Mutating a nanobody against an FeS cluster biogenesis protein

The target was an FeS cluster biogenesis domain-containing protein.

Target sequence: MAVELTEAAAKQVRELKRAQNLPENVFLRMGVKGGGCSGLSYSLEFDSEIGTHDKEFEIDGIRVVVDKKSYLYLNGTTLDYVQQGLTGGFTFLNPSAKSSCGCGTSFSA

Starting nanobody sequence: EVQLVESGGGVVQPGGSLRLSCVASRIIIKYNPMAWYRQTPGNQRDWLATITSGGSTNYADSVKGRFTVSRDNAKNTVYLQMNSLRPEDTALYYCRDDVFGYWGQGTLVTVSS

All structures and effects on binding described here were predicted by computation, and none was measured.

The first design carried Tyr31→Leu in the nanobody's CDR1 (residues are numbered sequentially along each chain). Tyr31 had no assignable contacts, because the starting nanobody could not be placed reliably on the target. Predicted binding was weaker. The mutant's placement was also uncertain, so no contact explained the loss.

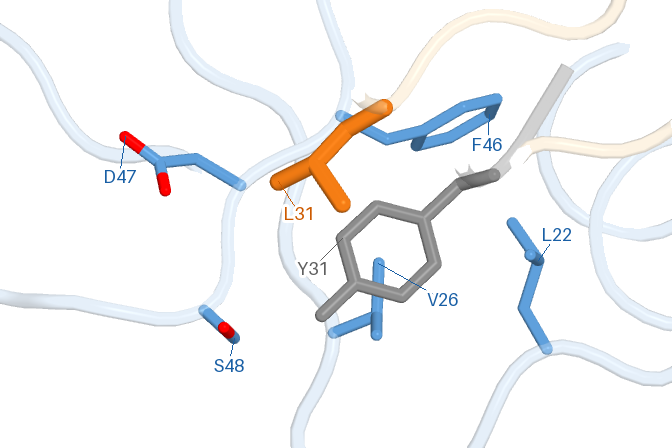
Tyr31→Leu with target Leu22, Val26, Phe46, Asp47 and Ser48, showing the old side chain in gray, the new one in orange and the target's residues in blue. Only one of the repeated predictions is pictured each time, with dashes for its possible hydrogen bonds; a bond that most other predictions lack is treated as absent in the text.

Ile27→His and Ile28→Met in CDR1 were combined with Tyr102→Lys in CDR3, again with no known contacts for the old residues. The set was computed to be unfavorable. The binding mode stayed unresolved, and no single mutation could be blamed.

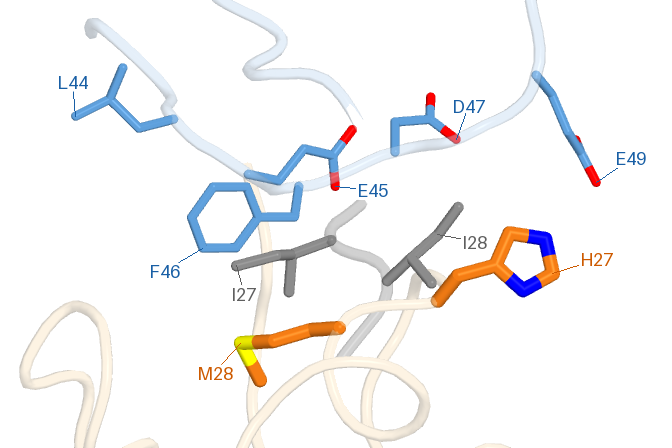
Ile27→His and Ile28→Met with target Leu44, Glu45, Phe46, Asp47 and Glu49.

Phe100→Asn replaced a CDR3 aromatic ring, whose partners were undefined, with a small polar amide. Predicted binding weakened. Losing hydrophobic surface may have mattered, but there was no dependable complex in which to check.

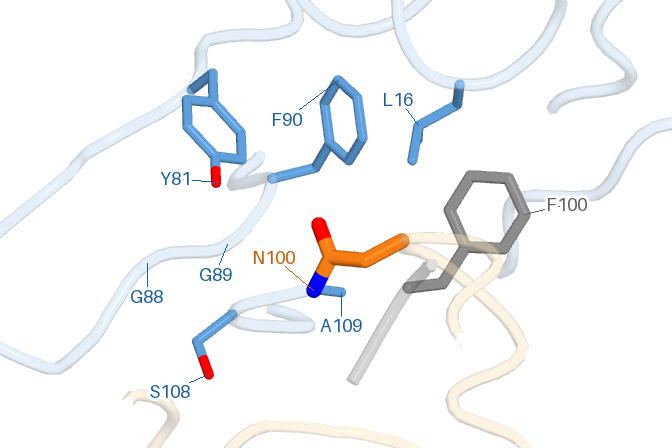
Phe100→Asn with target Leu16, Tyr81, Gly88, Gly89 and Phe90.

Another design joined Tyr31→Ile and Pro33→Ser in CDR1 with Ser53→Val in CDR2, all positions without established contacts. Together they were computed to be unfavorable. The nanobody still had no settled position, leaving the cause open.

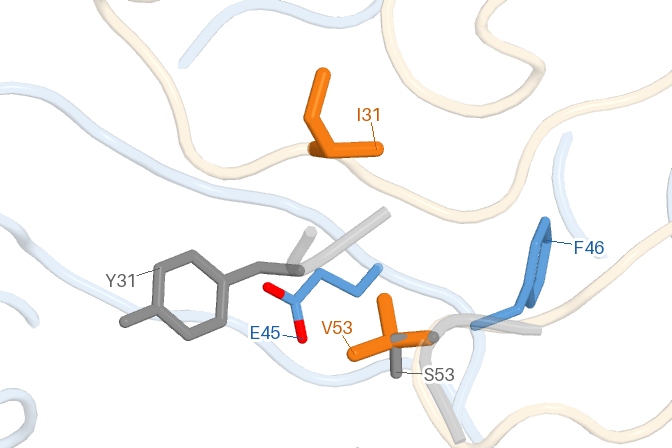
Tyr31→Ile and Ser53→Val with target Glu45 and Phe46, the old binder overlaid on the new pose.

Pro33→Asp, made alone, put a negative charge in place of a rigid CDR1 residue with no known partner. Predicted binding was essentially unchanged, and the placement remained uncertain. The starting sequence was still the best design so far.

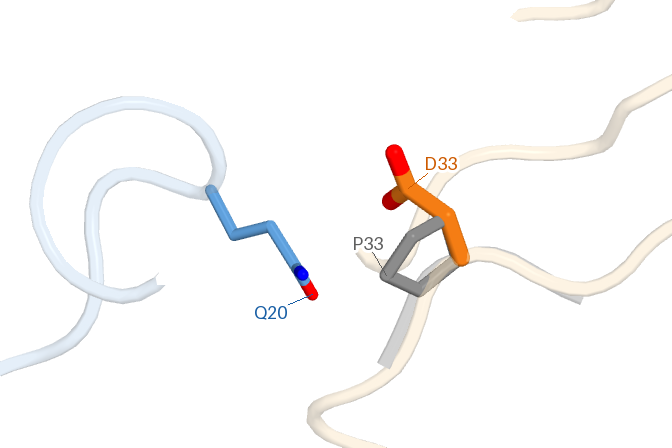
Pro33→Asp with target Gln20.

Ile28→Arg and Asn32→Ser altered two CDR1 residues whose contacts were likewise unknown. Predicted binding was stronger, and both mutations were carried forward. The nanobody now adopted a well-defined position. Arg28 formed a salt bridge with target Asp47 and a backbone hydrogen bond to target Glu45, while Ser32 made no consistent contact. A positive side chain plausibly suited this acidic strand, although neither mutation was tested alone.

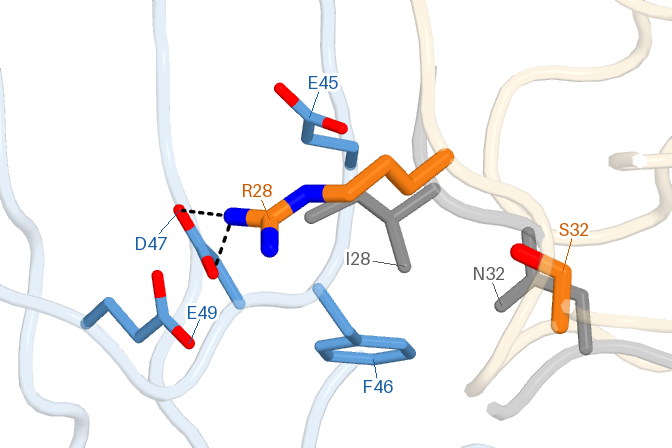
Ile28→Arg and Asn32→Ser with target Glu45, Phe46, Asp47 and Glu49.

Tyr31→Arg was made on this new background. The tyrosine had rested against target Leu22, Val26, Phe46, Asp47 and Ser48, and had hydrogen-bonded to Ser48. The mutation was computed to be strongly unfavorable, and the defined binding mode disappeared. This partly hydrophobic site probably suited a ring with a polar tip better than a flexible, charged chain, in keeping with the earlier loss when leucine replaced the tyrosine.

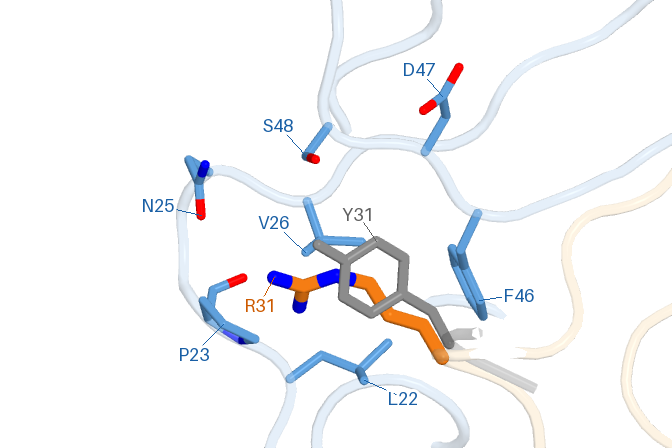
Tyr31→Arg, overlaid on the earlier design's pose, with target Leu22, Val26, Phe46, Asp47 and Ser48.

Tyr102→Phe removed the hydroxyl from a CDR3 residue that hydrogen-bonded to the backbone of target Leu44. Predicted binding was far weaker, and the nanobody could no longer be positioned with confidence. Since the ring was retained, the hydrogen bond was the likely missing piece. Backbone groups on an exposed strand often need a polar partner once a binder covers them.

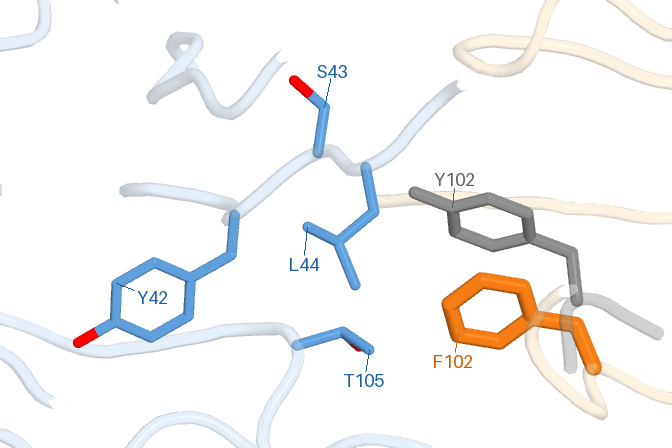
Tyr102→Phe with target Tyr42, Ser43 and Leu44.

Pro33→Gln changed a CDR1 residue that now lay against Gln20, in a target helix. This was computed to be favorable and became part of the best design so far. Gln33 only grazed Gln20, so contacts did not account for the gain. Replacing proline may have relaxed the loop, though aspartate had brought no benefit here in the starting sequence.

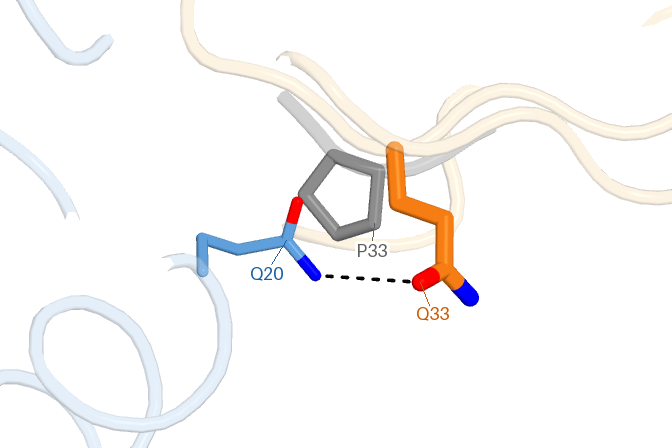
Pro33→Gln with target Gln20.

Ile27→Leu swapped one isomer for another at a CDR1 position in contact with target Glu45. Predicted binding fell sharply. Leu27 still touched Glu45, so the contacts offered no explanation. Isoleucine branches closer to the backbone and may have held the loop in a more suitable shape.

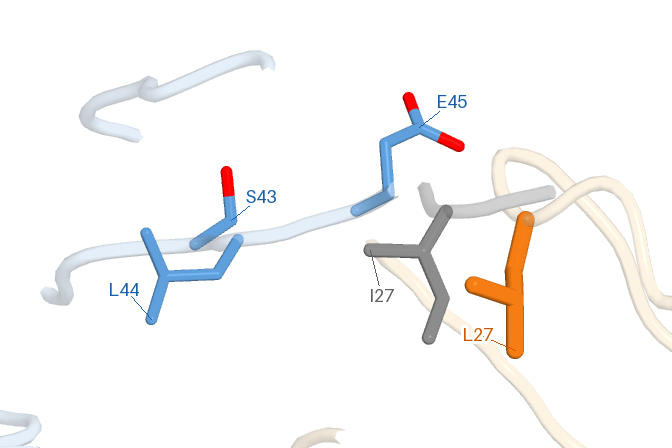
Ile27→Leu with target Ser43, Leu44 and Glu45.

Val99→Ser placed a small polar side chain in CDR3, where valine had leaned on target Leu16 and Phe46. The result was stronger predicted binding, and the mutation was kept. Ser99 retained the contact with Leu16 but lost the one with Phe46. A smaller residue might have eased crowding, though the contacts themselves showed no reason for an improvement.

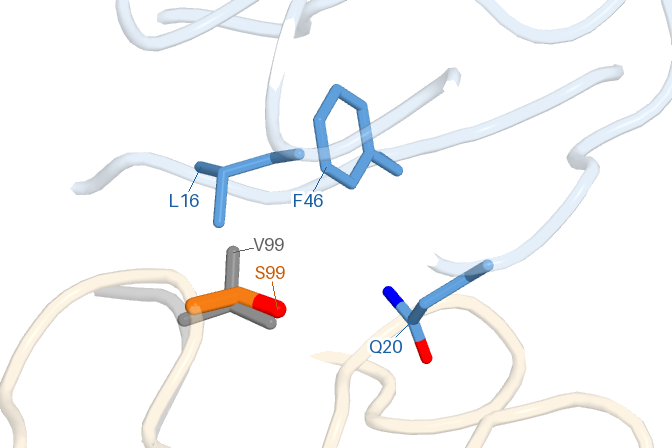
Val99→Ser with target Leu16, Gln20 and Phe46.

Arg26→Asp and Ser32→Asp in CDR1 came together with Arg96→Lys in CDR3. Arg26 had brushed target Lys33 and Gly34, Ser32 had brushed target Gln20, and Arg96 had lain against target Thr87. The combination was computed to be favorable and became the best design so far. Asp26 settled against Lys33, Asp32 lightly touched Gln20 and Phe46, and Lys96 made slight contact with target Leu86. The nanobody's Gln33 gained a side-chain hydrogen bond to Gln20, while the backbone hydrogen bonds from its Tyr31 and Gln33 to that residue were lost. Trading a positive charge for a negative one beside Lys33 could have helped, but the three effects could not be separated.

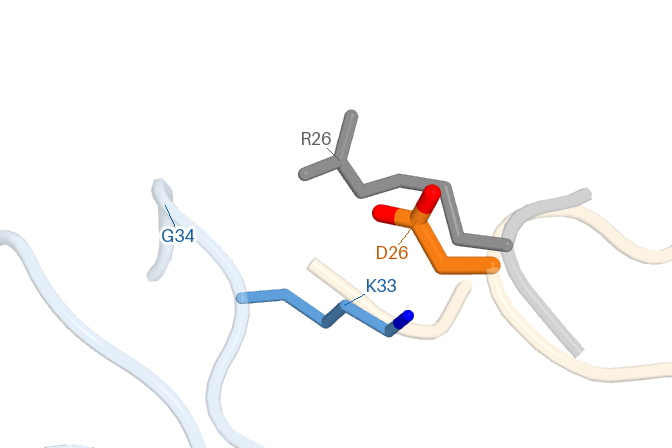
Arg26→Asp with target Lys33 and Gly34.

Asp32→Tyr introduced a large ring at a CDR1 position that only skimmed target Gln20 and Phe46. Predicted binding was much weaker, and no reliable placement remained. Serine and aspartate had both been accommodated here, which suggested that tyrosine was too bulky or had disturbed the loop.

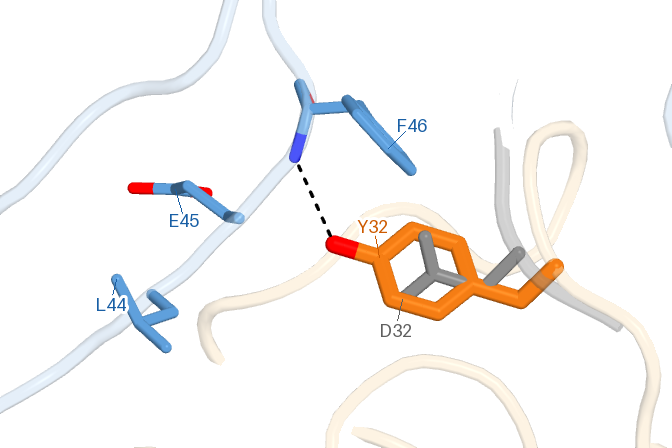
Asp32→Tyr with target Leu44, Glu45 and Phe46.

Tyr102→Gly removed the entire CDR3 side chain that hydrogen-bonded to the backbone of target Leu44. It was computed to be unfavorable. Gly102 had no lasting contact with the target, and the nanobody's framework residue Glu1 lost its hydrogen bonds to target Gly34 and Gly36 and its contact with Gly35. As with phenylalanine, the missing hydroxyl was a likely cause. The contacts did not reveal why glycine cost less than phenylalanine had in the earlier background.

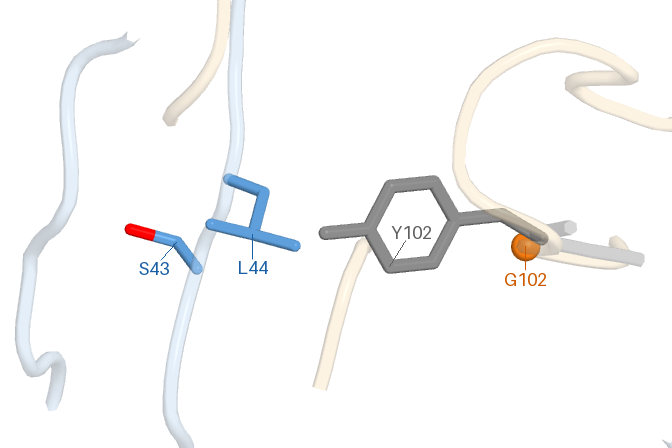
Tyr102→Gly with target Ser43 and Leu44.

Phe100→Trp enlarged a CDR3 ring that nestled among target Leu28, Leu44, Glu45, Phe46 and Phe90. Predicted binding stayed about the same, so phenylalanine was retained. Trp100 kept those neighbors and also reached target Leu16, while the nanobody's Ser53 gained a contact with target Gln20. This mostly hydrophobic patch apparently accepted either aromatic residue, and the added contacts brought no clear benefit.

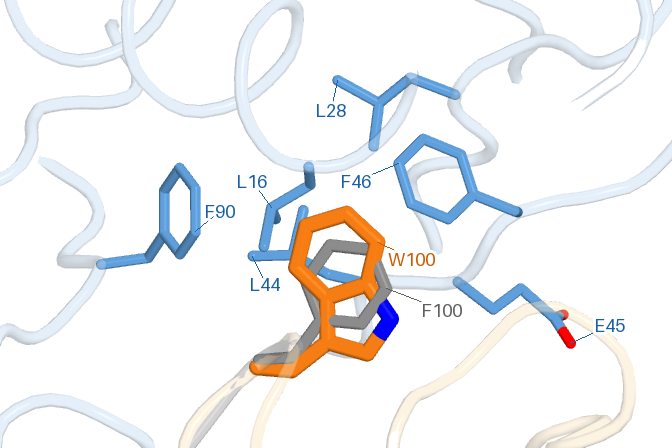
Phe100→Trp with target Leu16, Leu28, Leu44, Glu45, Phe46 and Phe90.

Gln33→Thr shortened a CDR1 side chain that hydrogen-bonded to target Gln20. The mutation was computed to be neutral and was not adopted. Thr33 bonded to Gln20 through both side chain and backbone, and the nanobody's Tyr31 regained its backbone hydrogen bond to the same residue. The two uncharged polar residues seemed to serve about equally well, perhaps because surface hydrogen bonds compete with water.

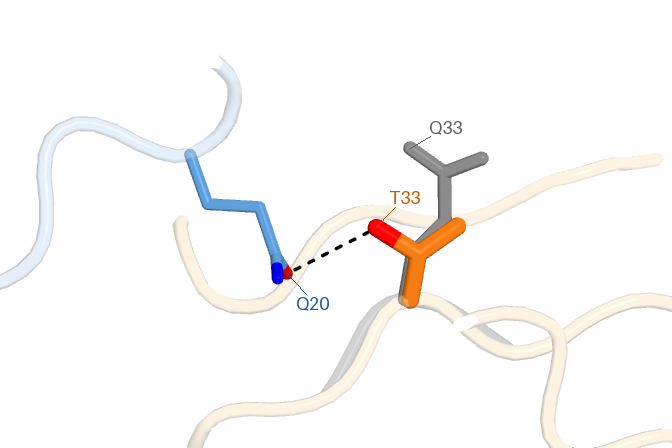
Gln33→Thr with target Gln20.

Arg28→Glu in CDR1 was combined with Ser99→Asp and Phe100→Arg in CDR3. Arg28 had bonded to target Glu45 and Asp47, Ser99 had touched target Leu16, and Phe100 had occupied the hydrophobic patch. Predicted binding was far weaker, and the binding mode became uncertain. Glu28 would be expected to repel Asp47, and the other two mutations brought charges toward nonpolar surfaces. Any or all of these could have been responsible.

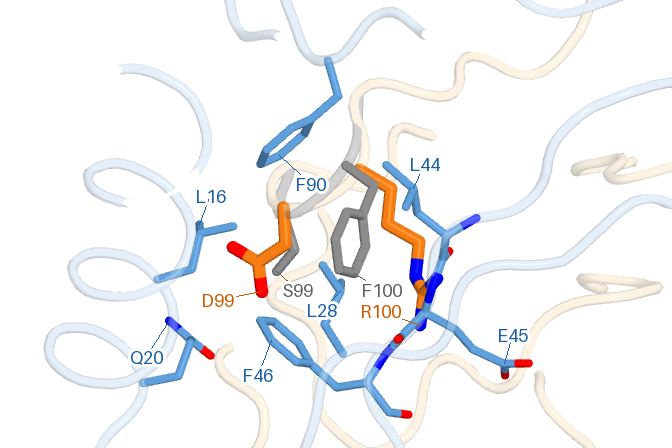
Ser99→Asp and Phe100→Arg, overlaid on the earlier design's pose, with target Leu16, Gln20, Leu28, Leu44, Phe46 and Phe90.

The best design overall carried Arg26→Asp, Ile28→Arg, Asn32→Asp (by way of serine), Pro33→Gln, Arg96→Lys and Val99→Ser. Its predicted binding was far stronger than that of the starting nanobody, and its interface was modelled with confidence.

Final nanobody sequence: EVQLVESGGGVVQPGGSLRLSCVASDIRIKYDQMAWYRQTPGNQRDWLATITSGGSTNYADSVKGRFTVSRDNAKNTVYLQMNSLRPEDTALYYCKDDSFGYWGQGTLVTVSS

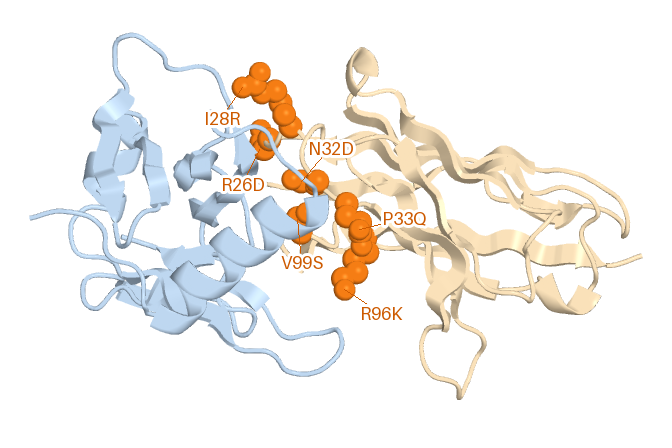
The final complex, with the target in pale blue, the nanobody in pale orange and the side chains that differ from the start as orange spheres.

The predictions favored a binder that engaged the target strand from Leu44 to Asp47 and the hydrophobic surface beside it. On the nanobody, this meant an aromatic residue at position 100, either phenylalanine or tryptophan, and tyrosines at 31 and 102 to hydrogen-bond with target Ser48 and the Leu44 backbone. Isoleucine was preferred at 27, and the best designs had arginine at 28, opposite target Asp47.

Around that core, the predictions favored glutamine or threonine at nanobody position 33, facing target Gln20, and small polar residues at 32 and 99. Asp26, beside target Lys33, and Lys96 were supported only as part of a group. The nanobody's Ser53 also hydrogen-bonded to Gln20, and its framework contributed Glu1 at target Gly34 to Gly36, Val2 at target Ser43, and Tyr37 and Trp103 at target Leu86.

The changes to avoid, according to the predictions, were replacing either key tyrosine, putting a bulky ring at 32, giving up the aromatic residue at 100, and reversing the charge at 28 while adding charges at 99 and 100. Even the conservative mutations Ile27→Leu and Tyr102→Phe were computed to be strongly unfavorable, so the exact shape and hydrogen-bonding groups at those positions were worth preserving.